Scientist: The target is a DUF4442 domain-containing protein from Cyanophyceae, possibly just one domain of it, and the binder is a 73-residue minibinder.

Target: MMDITKVPFVKYTGIQYGTSGVLELEAREHLENHMGAVHASAQFALAETASGAHLQTLFPELVGKVIPLLRDAAIKFKAPATTSISAHVSAAEDSVASFQKQFQRKGRSSIEVTVDLIDSNNSVTCSCLFKWFIQRIESE

Starting binder: QYNFSSKAIVLGARFMIAMAETQDPEDANDEDFNDVADYFKAFLGQVIGEDLSGVTVEELYEVAKRLYKKYNQ

Folding the sequences together gives this model.
Amino acid sequence: MMDITKVPFVKYTGIQYGTSGVLELEAREHLENHMGAVHASAQFALAETASGAHLQTLFPELVGKVIPLLRDAAIKFKAPATTSISAHVSAAEDSVASFQKQFQRKGRSSIEVTVDLIDSNNSVTCSCLFKWFIQRIESE
Amino acid sequence: QYNFSSKAIVLGARFMIAMAETQDPEDANDEDFNDVADYFKAFLGQVIGEDLSGVTVEELYEVAKRLYKKYNQ
Repeated sequence: MMDITKVPFVKYTGIQYGTSGVLELEAREHLENHMGAVHASAQFALAETASGAHLQTLFPELVGKVIPLLRDAAIKFKAPATTSISAHVSAAEDSVASFQKQFQRKGRSSIEVTVDLIDSNNSVTCSCLFKWFIQRIESE
Repeated sequence: QYNFSSKAIVLGARFMIAMAETQDPEDANDEDFNDVADYFKAFLGQVIGEDLSGVTVEELYEVAKRLYKKYNQ
């Protein structure tokens, strides 16, 4: 498993694993917009980072053998992020099965990952969909 | 003129080699495949200082193999 928090940009933002093993971002001053809430770009960074990390959880056998490339993102901002936020990731069981079948056949496939950002009051601040294109790079 | 790291060039070249070696006729209608190919046309074009927007995946493959050999160390 590659530690996603060591990626230079991710480290720069301060995205870290919380005690529950979920990726989190503190509402620090350098991440604030004009209104004192977490900037939309910082929310995107947390959600995108969590979606990419989830690929390693779904497909641990592919770690080190593939390159994932983010293709599409859809993001809806639902509430101001005024506290620490955590990323709650999922992928549909049918999407995982479809990915595995095509990847076994062609050595590449796409998969969508859903991320909800949740604040310390259990409110959803952001709901996201990410489409990842994953290509095998190991020969054999 | 960009100064890409050897690691980035090697990674991008390997990606394009893998796509080209597994290409099939269905890929012509695959939006993700075509968008990713276009991404790597832009990337590899910047590496070699040429506009690759009109080249085929087969031509990108030859560029990628040359770059992989040159920068893989």

What is the site like?

Colleague: It lies mostly on strands, where the target's hydrophobic Ile67, Leu69 and Phe133 sit near positively charged Arg71, Arg108 and Lys131. Lys106 borders it from a helix, and Ile137 from a loop. Every structure and outcome here is computed, and none is measured.

Scientist: What does Asp24Tyr do, in the binder's loop after helix 1?

Colleague: Predicted binding stays about the same. Asp24 has a salt bridge to the target's Lys106, whereas tyrosine rests against Lys106 and Arg105 and hydrogen-bonds to the Arg105 backbone. Binder Glu26 picks up a bridge to Lys106, perhaps compensating. The starting design stays.

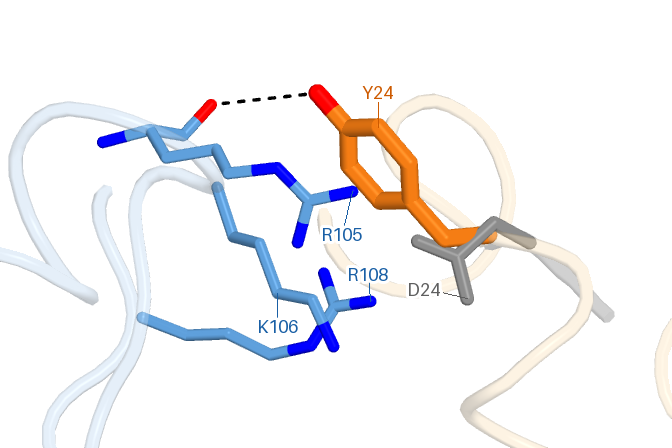
Asp24Tyr near the target's Arg105, Lys106 and Arg108, with the old side chain gray, the new one orange and target residues blue. Throughout, dashed lines are the polar contacts of just the one model drawn; the text counts only contacts that most of the models share.

Scientist: And Arg14Asp/Asp27Tyr, in helices 1 and 2?

Colleague: That design is predicted to bind worse. Originally, Arg14 lies against the target's Ile137 and hydrogen-bonds to its backbone, while Asp27 pairs with the target's Lys106 and Arg108. The variant cannot be placed reliably, so its contacts are unknown and neither substitution can be singled out.

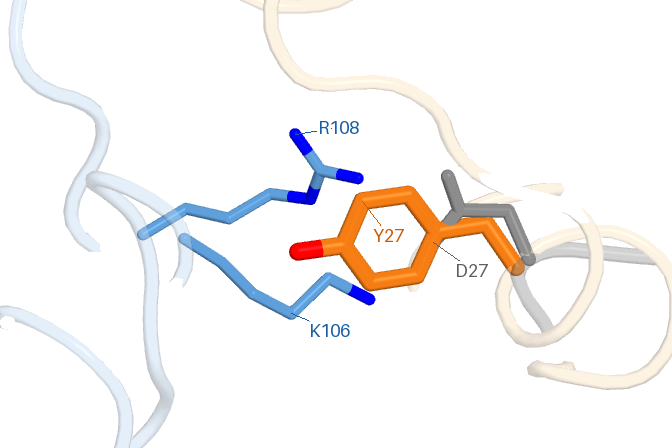
Asp27Tyr, overlaid on the earlier design's pose, near the target's Lys106 and Arg108.

Scientist: What about Phe15Val/Asp27Trp?

Colleague: It too is predicted to bind worse, with an uncertain position on the target. Phe15, in helix 1, covers the target's Ile67, Phe133 and Gln135. Valine has less reach, and tryptophan lacks Asp27's charge; either could matter.

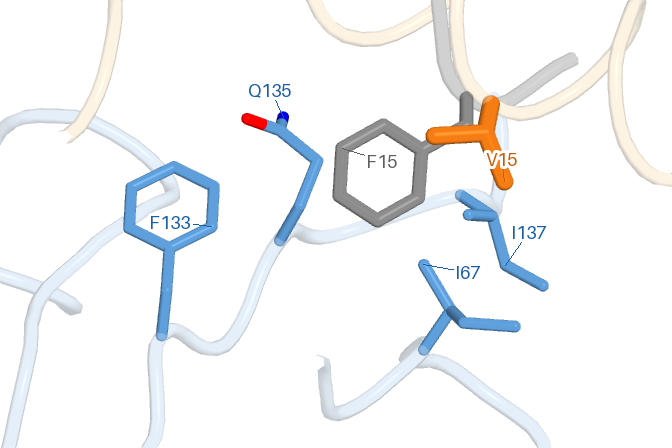
Phe15Val beside the target's Ile67, Phe133, Gln135 and Ile137.

Scientist: How does Phe33Asp/Ala37Val, in helix 3, fare?

Colleague: It is predicted to bind better and becomes the best design so far. Phe33 only leans on the target's Arg108; aspartate keeps that contact and forms salt bridges with Arg108 and Lys106. Binder Met19 gains contacts, though Asp24, Glu26 and Asp27 each lose a bridge. Neither residue at 37 consistently meets the target. Charge pairing is a plausible explanation, but the substitutions come together.

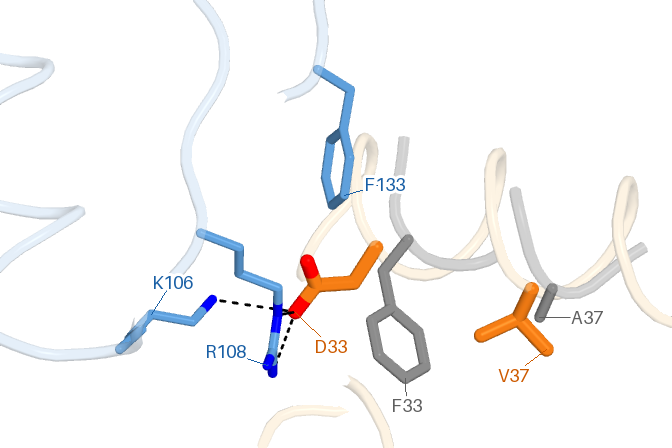
Phe33Asp/Ala37Val with the target's Lys106, Arg108 and Phe133.

Scientist: With both carried forward, what does Val36Leu do in the same helix?

Colleague: The larger side chain is predicted to bind worse. Valine sits against the target's Leu69 and Phe133; leucine trades Leu69 for Arg71, and binder Asp35 loses its salt bridge to Arg71. The extra bulk may disturb a close fit, so valine stays.

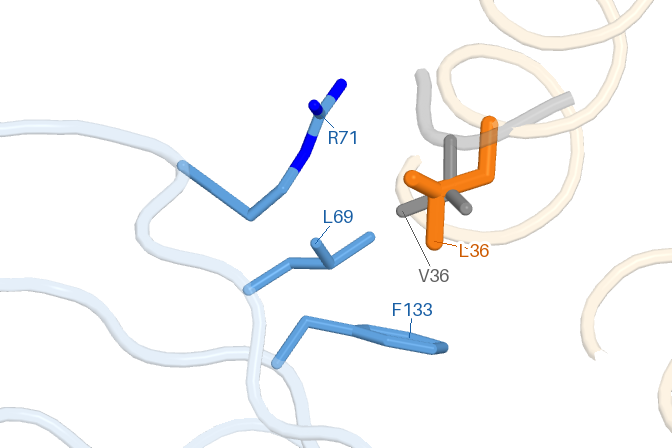
Val36Leu among the target's Leu69, Arg71 and Phe133.

Scientist: And Phe15Met?

Colleague: Predicted binding is essentially unchanged. The ring now touches the target's Ile67, Leu69, Phe133 and Gln135, while methionine reaches only Ile67 and Gln135. A flexible hydrophobic chain seems adequate here, but with no gain, Phe15 remains.

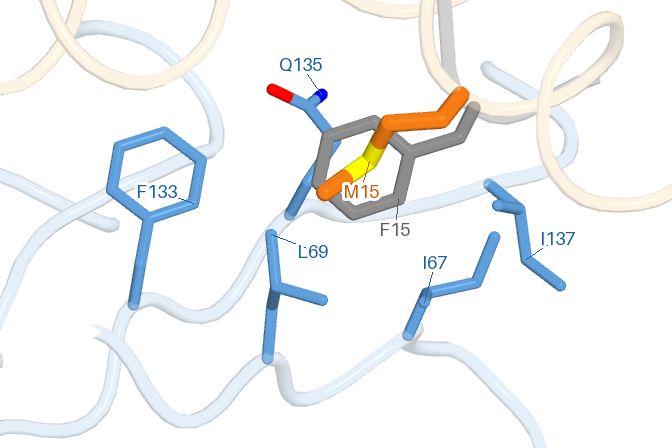
Phe15Met with the target's Ile67, Leu69, Phe133, Gln135 and Ile137.

Scientist: What happens with Phe15Tyr/Asp32Gln?

Colleague: The pair is predicted to bind worse. Tyrosine keeps the ring's contacts and adds a hydrogen bond to the target's Ile67 backbone. In helix 3, glutamine keeps Asp32's hydrogen bond to the target's Ser110 and its contact with Phe133, but loses the salt bridge to Lys131. The cost could lie there or in burying tyrosine's hydroxyl.

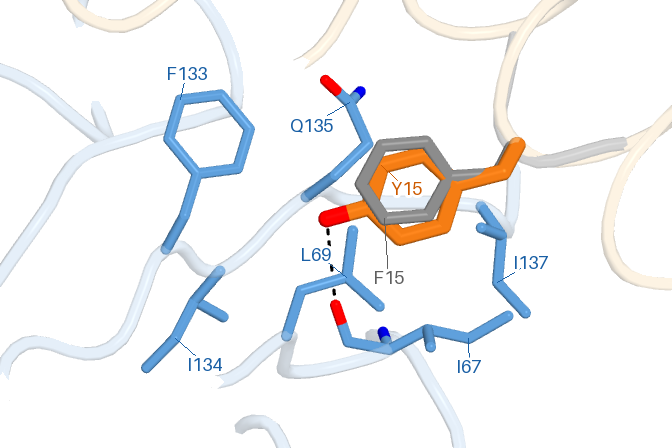
Phe15Tyr near the target's Ile67, Leu69, Phe133, Gln135 and Ile137.

Scientist: And Asp32Asn by itself?

Colleague: It is predicted to bind about as well, and is not kept. Asparagine stays against the target's Phe133, gives up the Ser110 hydrogen bond, and hydrogen-bonds to Lys131 in place of the salt bridge. The charge appears dispensable if a similarly sized polar group replaces it.

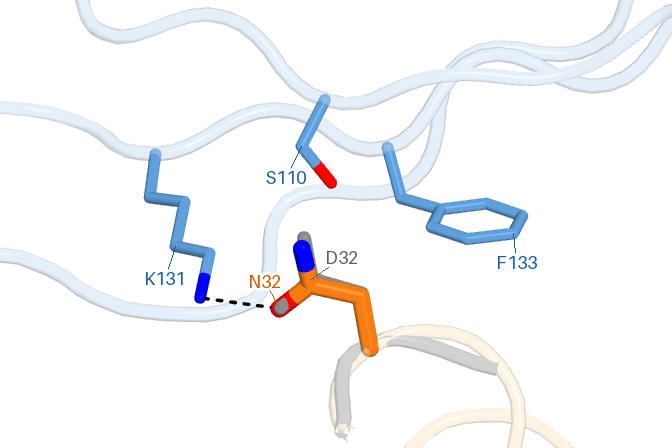
Asp32Asn beside the target's Ser110, Lys131 and Phe133.

Scientist: How about Arg14Tyr?

Colleague: This design is predicted to bind worse. In the best design so far, Arg14 only grazes the target's Ile137, and tyrosine makes fuller contact with it, so the contacts don't explain the decline.

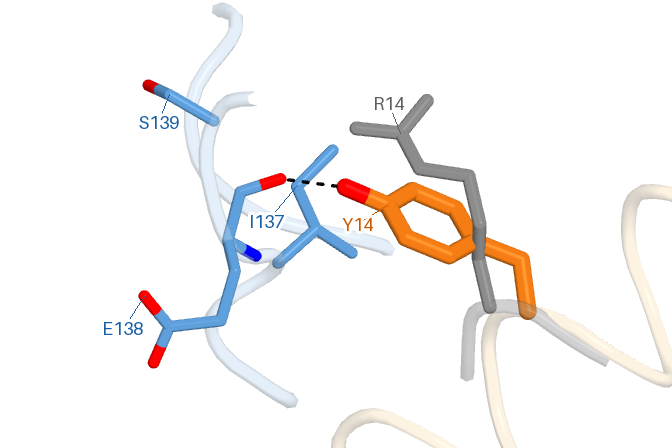
Arg14Tyr near the target's Ile137, Glu138 and Ser139.

Scientist: What comes of Leu11Tyr/Asp32Met?

Colleague: It is predicted to bind far worse, and no dependable placement emerges. Leu11, in helix 1, normally sits against the target's Ile67, where tyrosine might be too large. Methionine cannot reproduce Asp32's polar bonds to the target's Ser110 and Lys131. Their effects can't be separated.

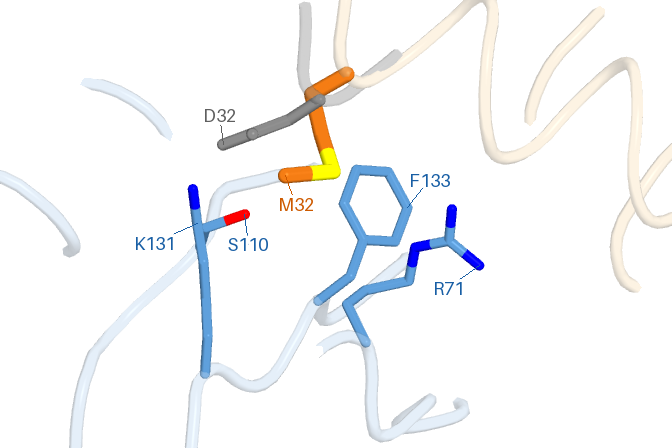
Asp32Met with the target's Arg71, Ser110, Lys131 and Phe133.

Scientist: And Ala18Arg/Gln23Tyr, in helix 1 and the following loop?

Colleague: Together they are predicted to bind far better, giving a new best design so far. Ala18 contacts the target's Gln135, while arginine brushes Gln135, Arg136, Glu138 and Ser139. Both residues at 23 merely skim the target's Arg108. Binder Phe15 gains a backbone hydrogen bond to Gln135 and Asp27 regains its bridge to Arg108, though Met19 loses contacts. These modest shifts don't readily explain so large a gain, or show which substitution supplies it.

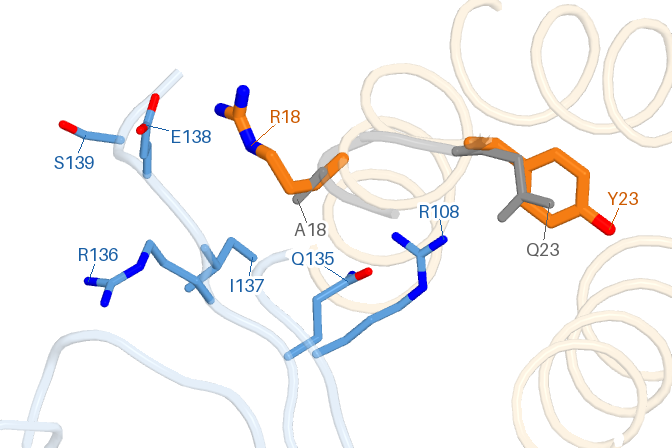
Ala18Arg/Gln23Tyr with the target's Arg108 and the stretch from Gln135 to Ser139.

Scientist: Building on that, what does Asp27Gly do?

Colleague: The result is predicted to bind far worse. Asp27's salt bridges to the target's Lys106 and Arg108 vanish, and glycine makes no lasting contact. That suggests this basic patch needs the carboxylate, although glycine may also loosen helix 2.

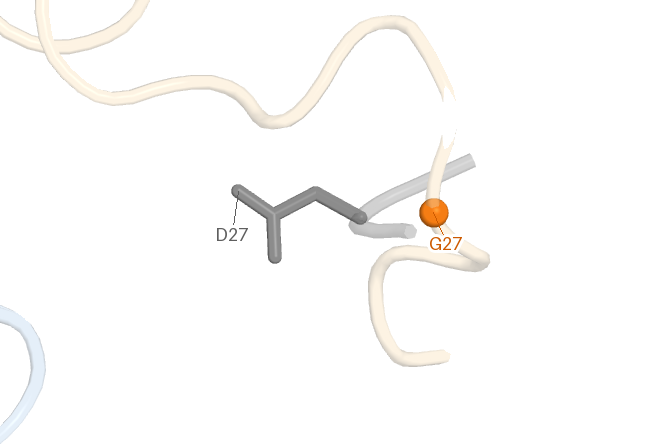
Asp27Gly, with the old binder overlaid on the new pose and no target residue near enough to draw.

Scientist: What about Tyr39Asp, in helix 3?

Colleague: It is predicted to bind worse. Tyrosine lies against the target's Arg71, and aspartate forms a salt bridge with it instead; binder Arg14 also loses touch with the target's Ile137. A broad ring may serve this arginine better than another charge, since binder Asp35 already pairs with it.

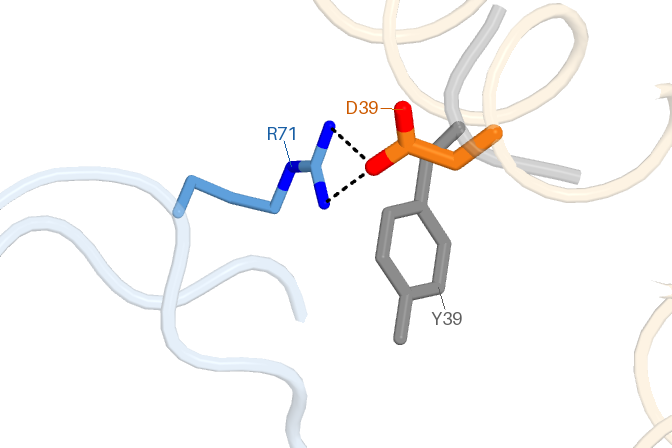
Tyr39Asp beside the target's Arg71.

Scientist: And Arg14Leu?

Colleague: With leucine, the design is predicted to bind better, and it takes over as the best design so far. Both side chains contact the target's Ile137, but binder Arg18 now lies against Arg136 and hydrogen-bonds to the Ile137 backbone. Binder Met19 regains a backbone hydrogen bond to the target's Arg108, while some contacts with Gln135 disappear. Since tyrosine fares poorly here, a compact aliphatic chain may suit Ile137 while leaving Arg18 room.

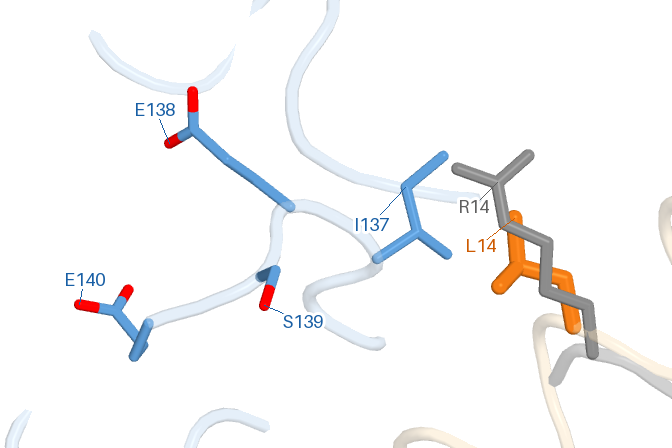
Arg14Leu near the target's Ile137, Glu138, Ser139 and Glu140.

Scientist: From there, how does Asp33Ser fare?

Colleague: Serine is predicted to bind worse. It gives up the salt bridges to the target's Lys106 and Arg108 and only just reaches Phe133. Binder Asp30 and Asp35 lose bridges too, though Asp24 gains one. This single substitution supports a role for the negative charge at 33.

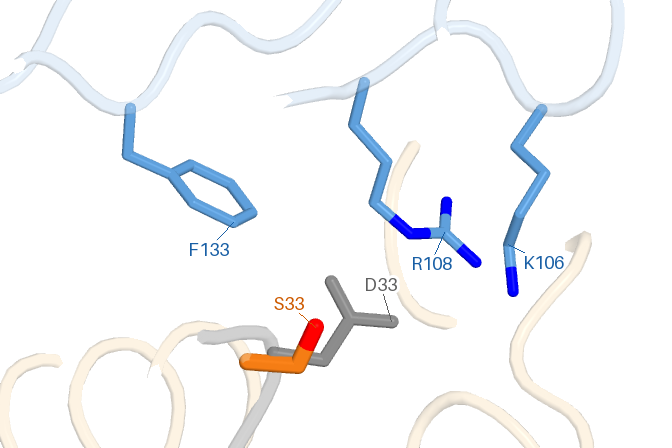
Asp33Ser with the target's Lys106, Arg108 and Phe133.

Scientist: What about Phe15Met/Asp33Phe?

Colleague: That combination is predicted to bind far worse. Methionine misses the target's Leu69 but keeps Ile67, Phe133 and Gln135. Phenylalanine at 33 touches the target's Arg108 without aspartate's salt bridges, and binder Asp30 loses its bridge to Lys106. Phe15Met alone changes little in an earlier design, so position 33 is the likelier cause, though the background differs.

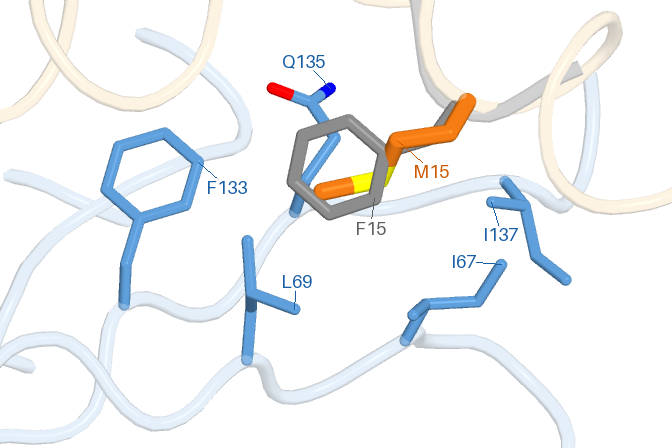
Phe15Met beside the target's Ile67, Leu69, Phe133, Gln135 and Ile137.

Scientist: And Val36Arg?

Colleague: It is predicted to bind far worse, with no trustworthy arrangement of the complex. Valine sits against the target's Arg71 and Phe133. Arginine would bring a positive charge beside Arg71 and, like leucine, may be too large.

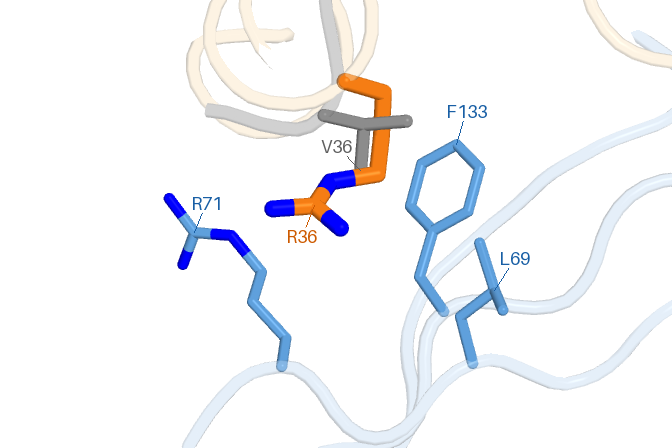
Val36Arg near the target's Leu69, Arg71 and Phe133.

Scientist: What does Arg18Gln do?

Colleague: The design is predicted to bind worse. Arginine runs along the target's Arg136, Ile137 and Ser139, hydrogen-bonding to the Ile137 backbone. Glutamine touches Ile137 and Glu138 and bonds to the Glu138 backbone instead. Binder Thr22 and Tyr39 also lose contacts. Arginine's length and charge may fit this stretch better.

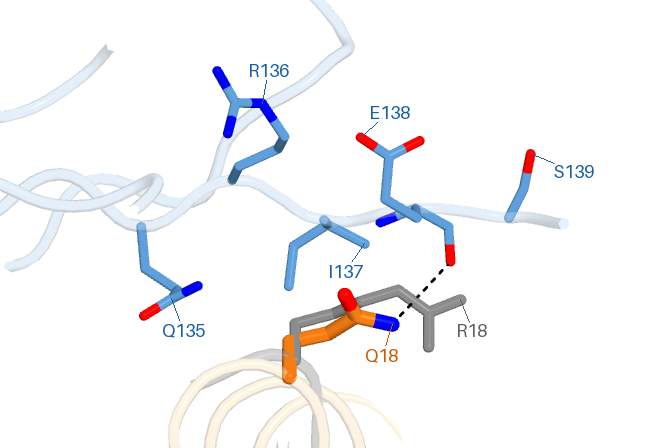
Arg18Gln along the target's Gln135, Arg136, Ile137, Glu138 and Ser139.

Scientist: Which design comes out best overall?

Colleague: The one carrying Arg14Leu/Ala18Arg/Gln23Tyr/Phe33Asp/Ala37Val. It is predicted to bind far better than the start, with a confidently modelled interface.

Its sequence is: QYNFSSKAIVLGALFMIRMAETYDPEDANDEDDNDVVDYFKAFLGQVIGEDLSGVTVEELYEVAKRLYKKYNQ

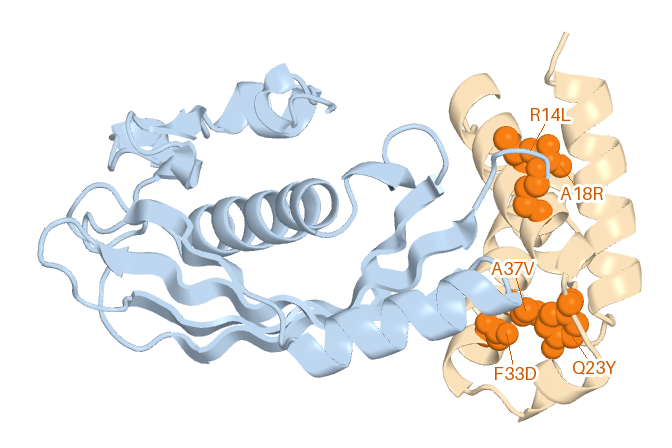
The whole final complex, with the target pale blue, the binder pale orange and side chains that differ from the start as orange spheres.

Scientist: So what does this target want from a binder?

Colleague: The predictions favor aspartates at binder positions 27 and 33, facing the target's Lys106 and Arg108, with Asp30, Met19 and Thr22 contacting the same patch. Position 32 suits a short polar residue, aspartate or asparagine, near the target's Lys131.

They also favor hydrophobic cover of the right size: binder Leu11 on the target's Ile67, Phe15 across Ile67, Leu69 and Phe133, Leu14 on Ile137, and a small Val36 against Phe133. Methionine can be tolerated at 15. Binder Arg18 follows the target's Arg136 to Ser139, while Tyr39 and Asp35 attend to its Arg71. The separate contributions of binder Tyr23 and Val37 remain unknown.

The predictions argue against removing the charge at 27 or 33, enlarging 36, putting tyrosine at 14, shortening 18 to glutamine, or trading the ring at 39 for aspartate, even though that makes a new salt bridge.